User: The target is an SGNH/GDSL hydrolase family protein from Actinomycetes, and the starting design is a 63-residue minibinder. How does it sit?

Target: MRYVALGDSFTEGVGDPAPGGGLRGWADLVAAGLAAGRDEPVHYANLAIRGRLIDQIVDQQLPAALALEPAPTVMTFNGGGNDMMRAGWDTGHVVDLCLRVVAATADAGVSLIMLSGPDPTARLPRGRVFADRADAMMAALHDLGERHDHVTFVHNYGDAEMRRAAYWSPDRLHLNPLGHSRVAARVLTAMGVPTDLPRDDAPDPSAPGVLGEARYVATYVLPWLARRLTGRSSGDGREPKHPGWVEVPRASSL

Starting design: GVSEENLEIVAENIAMFFGMDDEDEEDTLEQIESIAKESGDDMEKILKELLKLLFKLIIKYHR

Backbone model:
Amino acid sequence: MRYVALGDSFTEGVGDPAPGGGLRGWADLVAAGLAAGRDEPVHYANLAIRGRLIDQIVDQQLPAALALEPAPTVMTFNGGGNDMMRAGWDTGHVVDLCLRVVAATADAGVSLIMLSGPDPTARLPRGRVFADRADAMMAALHDLGERHDHVTFVHNYGDAEMRRAAYWSPDRLHLNPLGHSRVAARVLTAMGVPTDLPRDDAPDPSAPGVLGEARYVATYVLPWLARRLTGRSSGDGREPKHPGWVEVPRASSL
Amino acid sequence: GVSEENLEIVAENIAMFFGMDDEDEEDTLEQIESIAKESGDDMEKILKELLKLLFKLIIKYHR
């Protein structure tokens, strides 16, 4: 099995630091879950880069993924979350890009798992624009697995449990390790792969006071806005975590 | 210099963070535009004034 992941910070694993440095994330956990109990190695690539817009994912990561040697057998795809926070949003354009991924994976004989991102709006003050854009995208895409035999849709945006603060990192935009674990468990379950990954049973943290909000804004919001003021992205100059195939260690080989 | 497009993006992000309606978002954009106009190309001054704005908004919208 050759698994390739495409996307942005959600798929890169931002919010889930790995032991020894770098990022883990749900895609690493899916790769490990696929390797568990297999006699054959699982090969894994992860082309995701934080800050990427869906045009960049589809125009750059998709052809790179399909050009891997040997070819992928399974792909996960996620995109559009960064786009929802920008001027020039066009639901039809974003949907067309997702449908290009569906068509390209069908033509290549690749099984596609398409994910919506989890809903961040419970801890971000409600942005009607963001919610309207996410709702419109989901209305067009949530049933892709019913319409295409090679497609599985994992609807994280519709998962009410993942709206709880217990799953989110201090920046309130990225999942924490438990949140990534829940996404990985949902993906593995949708693939018919048994998993023991944790997916619930954490308490919500206490709501911050005014001083806690001030600290949050200075620590996370202001640097984020500074990049927006200059047209920069957190992904500028970054390379993918795994641009080519790596072999996934089996738990029994540790 | 900071482009008007980038100022609009920043205002949208602030409005989303604080749960603003369209009228308050437009007011926030005007304040950010005034900060940028008065600060010119001095990014450090822009960020200082932006942080002051964010603290005022925390007080106004605290939950």
């Amino acid at each position: 099995m050759r698994y390739v992941a495409l996307g942005d910070s959600f798929t890169e694993g931002v919010g889930d630091p790995a032991p020894g440095g770098g990022l883990r994330g749900w895609a690493d956990l899916v790769a490990a879950g696929l390797a568990a109990g297999r006699d054959e190695p699982v090969h894994y690539a992860n082309l995701a880069i934080r800050g990427r817009l869906i045009d960049q994912i589809v125009d750059q990561q998709l052809p790179a993924a399909l050009a891997l040697e040997p070819a992928p057998t399974v792909m996960t795809f996620n995109g559009g979350g960064n786009d929802m926070m920008r001027a020039g949003w066009d639901t039809g354009h974003v949907v067309d890009l997702c449908l290009r991924v569906v068509a390209a994976t069908a033509d290549a004989g690749v099984s596609l798992i398409m994910l919506s991102g989890p809903d961040p709006t419970a801890r971000l003050p409600r942005g009607r624009v963001f919610a309207d854009r996410a709702d419109a995208m989901m209305a067009a895409l949530h049933d892709l697995g019913e319409r295409h035999d090679h497609v599985t849709f994992v609807h994280n945006y519709g998962d009410a449990e993942m709206r709880r603060a217990a799953y989110w990192s201090p920046d309130r935009l990225h999942l924490n390790p438990l949140g990534h674990s829940r996404v990985a468990a949902r993906v593995l379950t949708a693939m018919g792969v048994p998993t023991d990954l944790p997916r619930d049973d954490a308490p919500d943290p206490s709501a911050p006071g005014v001083l806690g909000e001030a600290r949050y804004v200075a620590t996370y919001v202001l640097p984020w806005l500074a990049r927006r003021l200059t047209g920069r992205s957190s992904g500028d100059g970054r390379e993918p975590k795994h641009p080519g195939w790596v072999e996934v260690p089996r738990a029994s080989s540790l | 210099g900071v482009s008007e497009e980038n100022l609009e993006i920043v205002a949208e992000n602030i409005a989303m963070f604080f749960g603003m309606d369209d009228e308050d978002e437009e007011d926030t954009l005007e304040q950010i535009e005034s900060i940028a106009k008065e600060s010119g190309d001095d990014m450090e001054k822009i960020l200082k004034e932006l942080l002051k704005l964010l603290f005022k908004l925390i007080i106004k919208y605290h939950r």

Advisor: The binder's first and third helices lie against a largely hydrophobic helical stretch of the target, from Val210 to Leu229. The first helix also reaches target Met85, Leu124 and Phe130. All structures and binding outcomes here are computed predictions, with nothing measured.

User: Binder Ala15, in the first helix, has no steady target contact. True or false: A15W would outperform the parent sequence, meaning the best design so far.

Advisor: False, it is predicted to underperform. Trp15 finds no lasting partner either, although binder Glu12 now touches target Ala87. The contacts don't explain the loss.

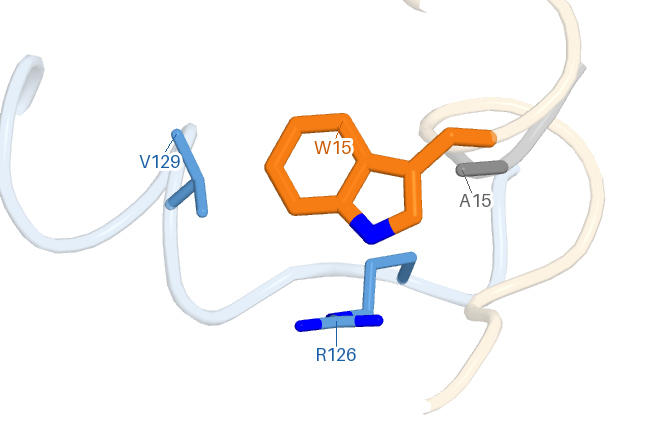
A15W near target Arg126 and Val129, with the old side chain gray, the new one orange and target residues blue. These views use one predicted model apiece and draw its polar contacts as dashes; only those that persist from model to model count as bonds in the text.

User: Binder Asn13 rests against target Trp224. Should N13Q go into the affinity-maturation round?

Advisor: Yes, it boosts predicted binding and joins the parent sequence. Gln13 keeps Trp224, adds target Arg228 and hydrogen-bonds to the backbone of target Met85. The extra methylene probably lets the amide reach a partner that asparagine cannot.

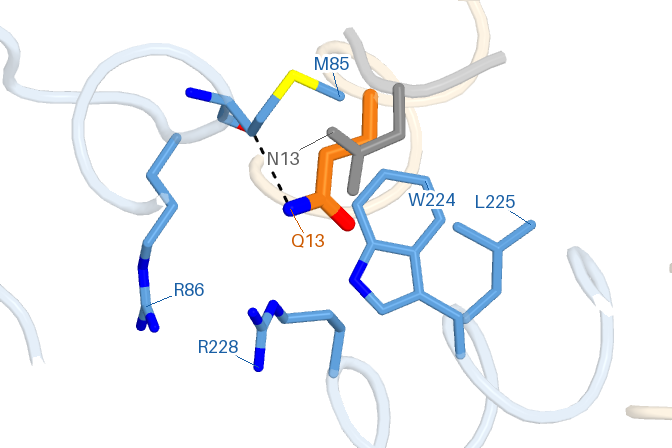
N13Q with target Met85, Trp224 and Arg228.

User: Binder Ile9 touches target Arg228, while Glu12 bonds to the Ala87 backbone and forms a salt bridge with Arg133. Phe17 meets target Leu124, Tyr216, Val217 and Val221, and Ile58 meets Glu213, Ala214 and Val217. Should I prioritize I9E/E12F/F17Y/I58V?

Advisor: Yes, predicted binding rises, and all four changes are carried forward. Glu9 takes over the Ala87 backbone bond and lies against target Arg86 and Arg228, while Phe12 covers Arg86 and Ala87. Tyr17 trades Leu124 for a hydrogen bond to Glu213, and Val58 keeps Glu213 and Val217. Binder Gln13 also gains a hydrogen bond to Trp224. An acid among arginines beside a new aromatic surface plausibly offsets the lost salt bridge, but no single change can take the credit.

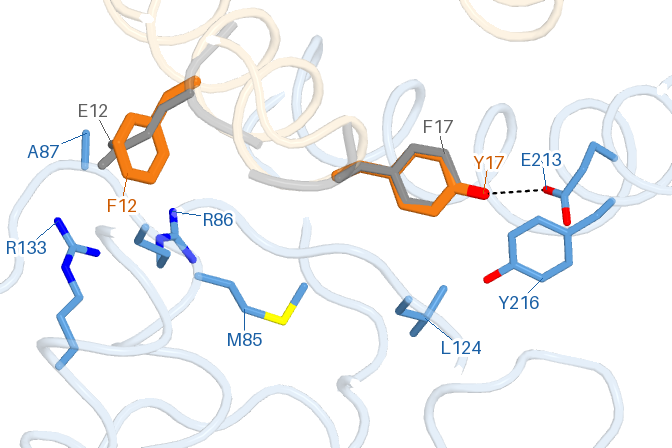
F17Y and E12F with target Arg86, Ala87, Arg133, Glu213 and Tyr216.

User: Binder Phe12 now covers target Arg86 and Ala87. True or false: F12Y would cost some binding.

Advisor: True, the model loses binding. Tyr12 keeps both contacts and hydrogen-bonds to target Arg133, while the bond from binder Gln13 to Trp224 disappears. The new bond may not repay the cost of taking the hydroxyl out of water.

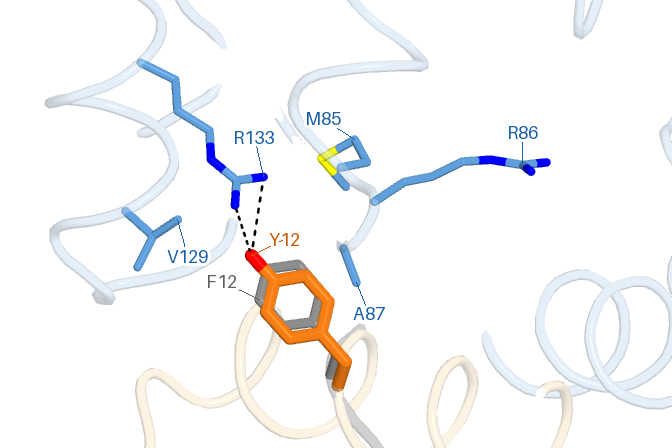
F12Y with target Arg86, Ala87 and Arg133.

User: Binder Val2, in the N-terminal loop, leans on target Leu229. Is the effect of V2A on affinity positive, negative or null?

Advisor: Essentially null in the prediction, so Val2 stays. Ala2 only grazes Leu229, and binder Phe12 picks up target Val129. The valine's contact at the rim seems to contribute little.

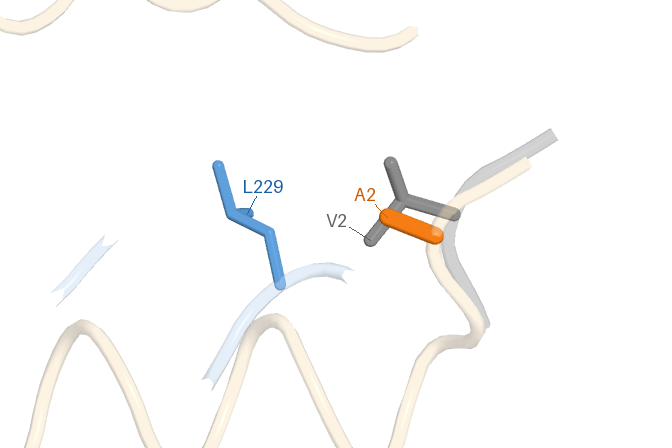
V2A beside target Leu229.

User: In the binder's third helix, Leu51 touches target Ala218 and Leu222, and Leu54 touches Leu222 and Leu225. Describe the change in predicted affinity from L51N/L54F.

Advisor: Predicted affinity falls sharply. Asn51 keeps only Leu222. Phe54 spreads onto target Val217 and Val221, but binder Leu50 loses Leu222 and Leu225. A polar amide on this greasy surface, a ring crowding its neighbors, or both could be responsible.

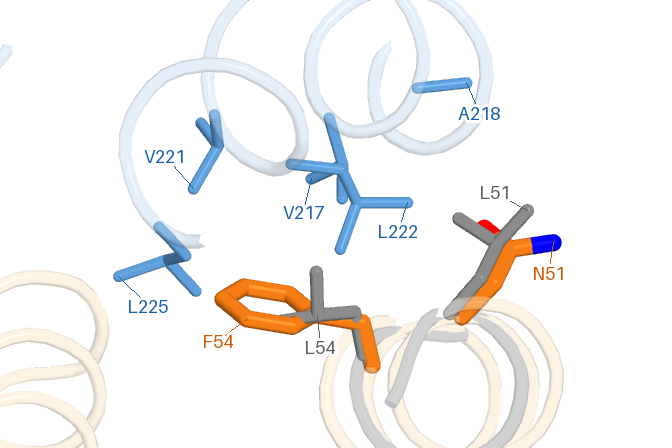
L51N and L54F with target Val217, Ala218, Val221, Leu222 and Leu225.

User: Back to binder Phe12, over target Arg86 and Ala87. True or false: F12W would outperform the parent sequence.

Advisor: False, the two are predicted to roughly tie, and Phe12 remains. Trp12 keeps both contacts and extends to target Val129 and Arg133. There appears to be room for a larger ring, but little reward for it.

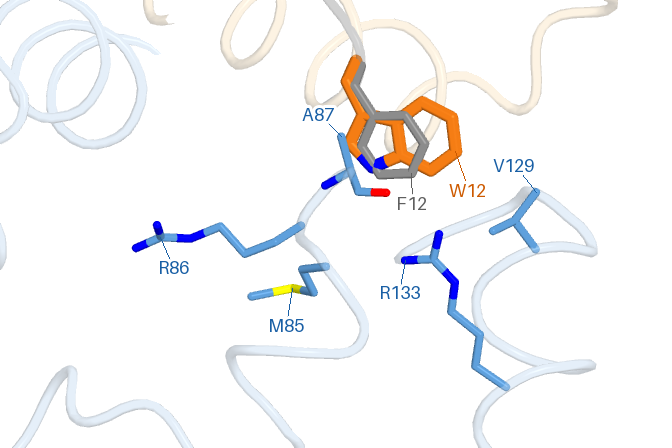
F12W with target Arg86, Ala87, Val129 and Arg133.

User: Binder Asn6 touches target Leu229 and hydrogen-bonds to its backbone. Should N6F go into affinity maturation?

Advisor: No, it badly undermines predicted binding. Phe6 touches Leu229 and Gly231 but cannot make the hydrogen bond, and binder Val2 slips off Leu229. A new salt bridge from binder Glu9 to target Arg86 doesn't rescue it. The amide probably anchors the binder by satisfying an exposed backbone group at the end of the target helix.

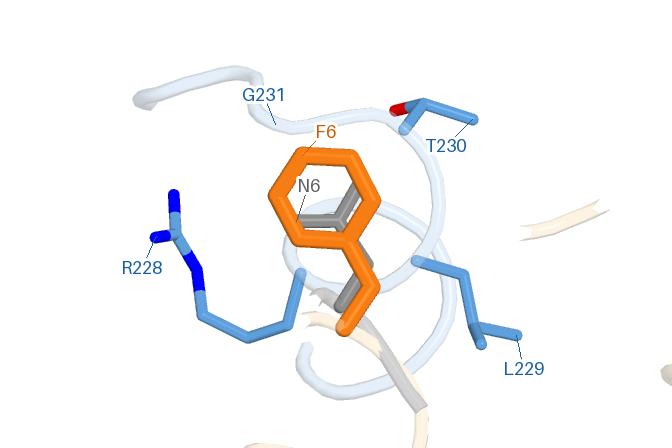
N6F with target Leu229 and Gly231.

User: Binder Met43 skims target Leu229 and Thr230, and Leu47 touches Ala226. Leu50 meets target Leu222 and Leu225, and Phe55 covers Ala214, Val217 and Ala218. Should I prioritize M43E/L47K/L50F/F55L?

Advisor: No, predicted binding falls. Glu43 has no stable contact, and Lys47 only brushes Leu222 and Ala226. Phe50 exchanges Leu225 for Leu229, and Leu55 retains just Ala214. Putting charges on this face while shrinking residue 55 likely thins the hydrophobic coverage, though the individual effects can't be separated.

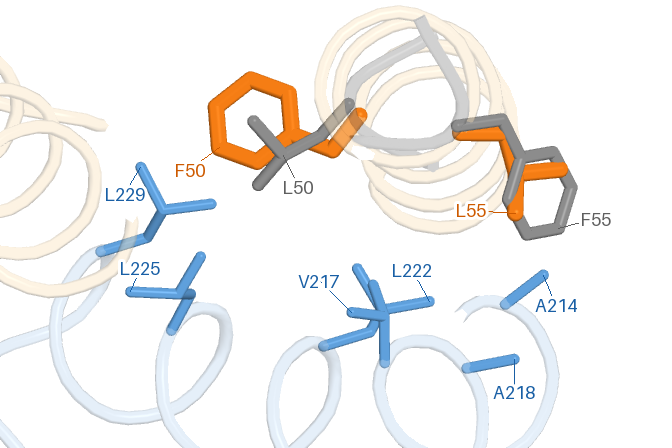
L50F and F55L with target Ala214, Val217, Ala218, Leu222, Leu225 and Leu229.

User: Binder Val2 touches target Leu229, and Glu8 has no consistent partner on the target. True or false: V2I/E8K would cost some binding.

Advisor: False, it gains predicted binding and becomes the parent sequence. Ile2 still touches Leu229, and Lys8 has no steady contact. Further along, binder Phe12 reaches target Val129, while Met16 gains Pro125 and a backbone-to-backbone hydrogen bond with Arg126. The first helix may settle better against that loop, but the contacts don't reveal which change is responsible.

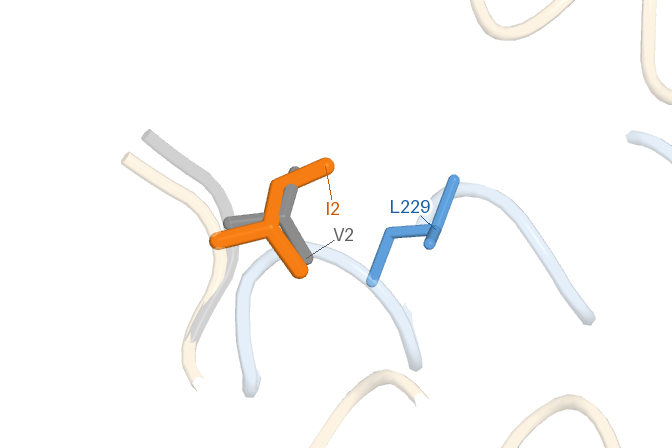
V2I beside target Leu229.

User: Binder Phe12 now spans target Arg86, Ala87 and Val129. Is the effect of F12K positive, negative or null?

Advisor: Negative, by prediction. Lys12 holds only Ala87, and binder Met16 also loses Val129. A flexible, positive side chain probably covers this patch poorly and is unwelcome near target Arg86 and Arg133.

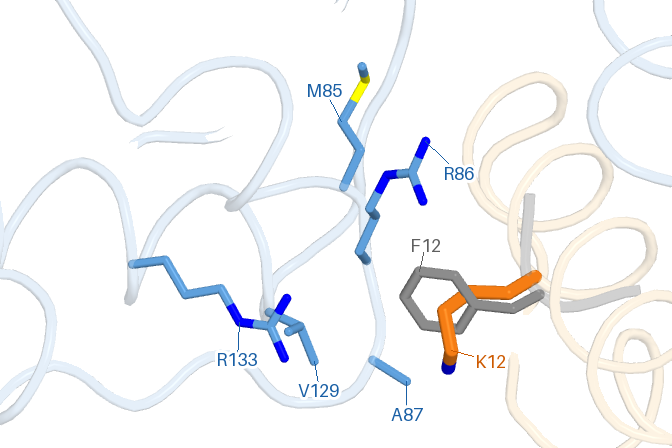
F12K with target Arg86, Ala87, Val129 and Arg133.

User: Binder Ile14 sits against target Leu225. Describe the change in predicted affinity from I14V.

Advisor: Predicted affinity holds about steady, so Ile14 is kept. Val14 still reaches Leu225, suggesting that the smaller branched side chain is enough.

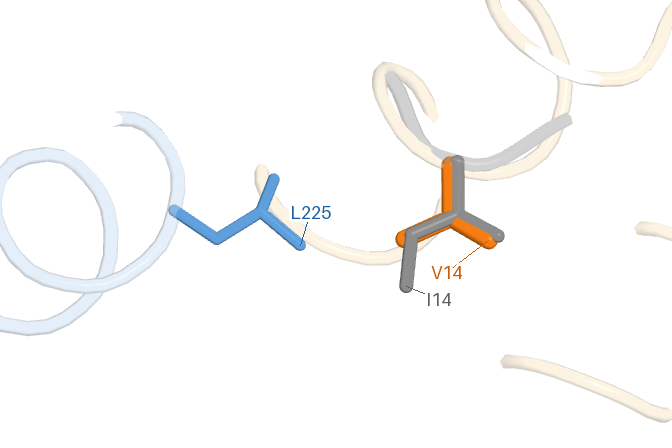
I14V beside target Leu225.

User: Binder Asn6 bonds to the backbone of target Leu229, and Leu47 touches Ala226. True or false: N6Q/L47M would outperform the parent sequence.

Advisor: False, the predictions are about level, and neither change is adopted. Gln6 preserves the backbone bond, and Met47 adds target Leu222, while binder Leu50 loses Leu222 and Leu225. Set beside N6F, this suggests that the amide at position 6 matters more than its exact reach.

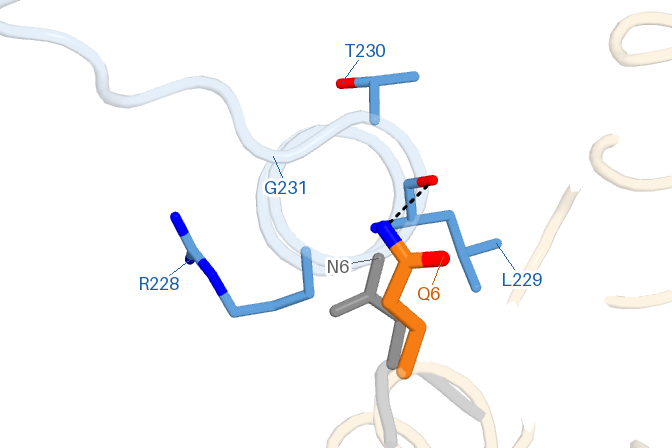
N6Q with target Arg228, Leu229 and Thr230.

User: Binder Leu7 grazes target Leu229, and Ile14 touches Leu225. Tyr17 now meets target Leu124 and Val221, and Leu50 meets Leu222 and Leu225. Should L7E/I14V/Y17F/L50W go into affinity maturation?

Advisor: No, predicted binding is far worse. The model can't place this binder reliably, so there are no new contacts to interpret. I14V alone was tolerated, and the starting design docked with Phe17. That casts suspicion on the charge at 7 or the bulk at 50, without isolating either.

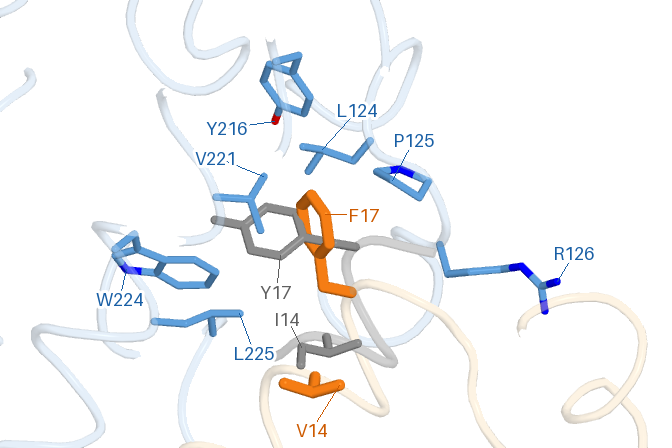
Y17F and I14V with target Leu124, Val221 and Leu225.

User: Should I prioritize F12I, which replaces the binder's ring over target Arg86, Ala87 and Val129?

Advisor: No, predicted binding drops. Ile12 touches only Ala87. Binder Met16 gains target Phe130 but loses Pro125 and its backbone bond with Arg126. Hydrophobicity alone seems insufficient at 12: the tolerated residues, phenylalanine and tryptophan, both offer a broad ring without tyrosine's hydroxyl.

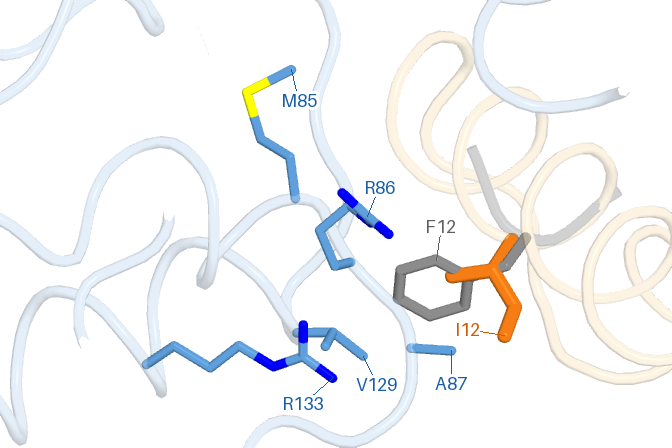
F12I with target Arg86, Ala87 and Val129.

User: Binder Val10 touches target Leu225, Arg228 and Leu229. Met16 meets target Met85, Pro125 and Val129 and bonds with the Arg126 backbone. Leu51 touches target Ala218 and Leu222, and Arg63 lies near the like-charged Arg126. True or false: V10A/M16E/L51F/R63K would cost some binding.

Advisor: True, and the predicted loss is large. Ala10 retains only Leu229. Glu16 hydrogen-bonds to the backbones of target Val129 and Phe130 but gives up Met85, Pro125 and the Arg126 bond. Phe51 adds target Val217, while binder Leu54 and Phe55 lose contacts, and Lys63 has no steady partner. Lost hydrophobic packing probably outweighs the new bonds, though the blame can't be assigned to one change.

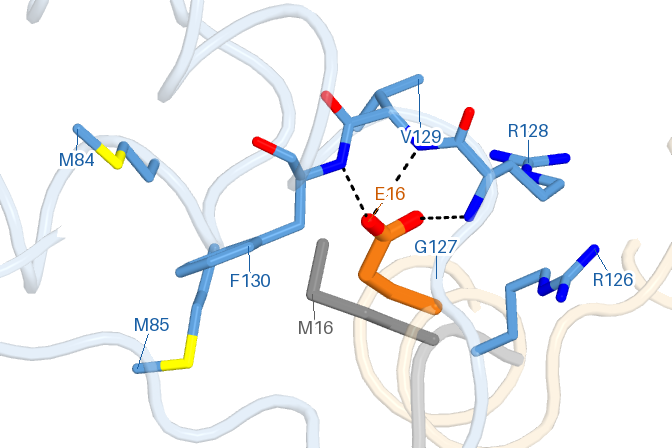
M16E with target Met85, Arg126, Val129 and Phe130.

User: Binder Leu47 touches target Ala226. Is the effect of L47M on its own positive, negative or null?

Advisor: About null in the model, so Leu47 stays. Met47 keeps Ala226 and adds target Leu222, and binder Tyr61 gains a backbone hydrogen bond to Arg126. Either hydrophobic residue seems to serve. Binder Gln13 loses its bond to Trp224 here too, so that loss alone is a weak explanation for the earlier declines.

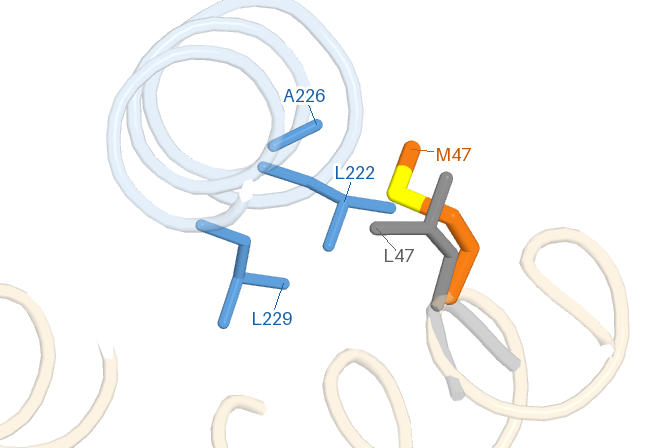
L47M with target Leu222, Ala226 and Leu229.

User: Which design is best overall?

Advisor: The one carrying V2I/E8K/I9E/E12F/N13Q/F17Y/I58V. It is predicted to bind far better than the starting design, with a confidently modelled interface.

Final design: GISEENLKEVAFQIAMYFGMDDEDEEDTLEQIESIAKESGDDMEKILKELLKLLFKLVIKYHR

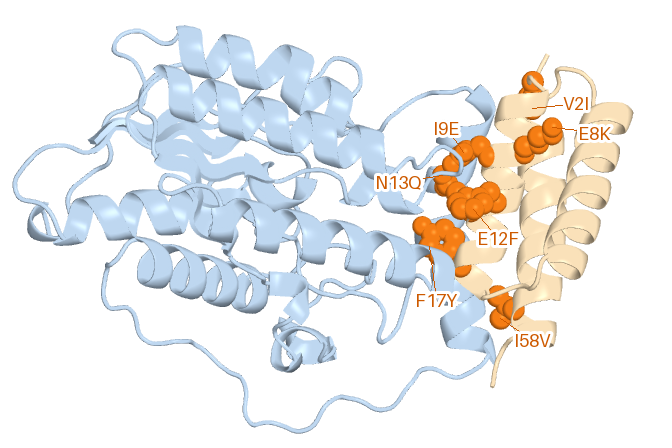
The final complex, with the target pale blue, the binder pale orange and side chains that differ from the start as orange spheres.

User: What does this target want from a binder?

Advisor: The predictions favor a hydrophobic face along the target helix from Ala214 to Leu229, supplied by binder Val10, Ile14, Tyr17, Leu47, Leu50, Leu51, Leu54, Phe55 and Val58. Valine is tolerated at 14, methionine at 47 and alanine at the peripheral position 2.

Around that face, they favor side chains that bond to the target's backbone: an amide at binder position 6 for Leu229, glutamine at 13 for Met85 and, on evidence from a combined change, glutamate at 9 for Ala87. Binder position 12 does best with phenylalanine or tryptophan over target Arg86, Ala87 and Val129, with Met16 alongside reaching Met85 and Pro125.

They disfavor phenylalanine at binder position 6, tryptophan at 15, and tyrosine, lysine or isoleucine at 12. Variants that mix polar or charged residues with larger rings on the hydrophobic face also fare poorly, although those changes appear only in groups. Additional contacts often bring no predicted gain, so preserving the existing packing and backbone bonds looks like the safer course.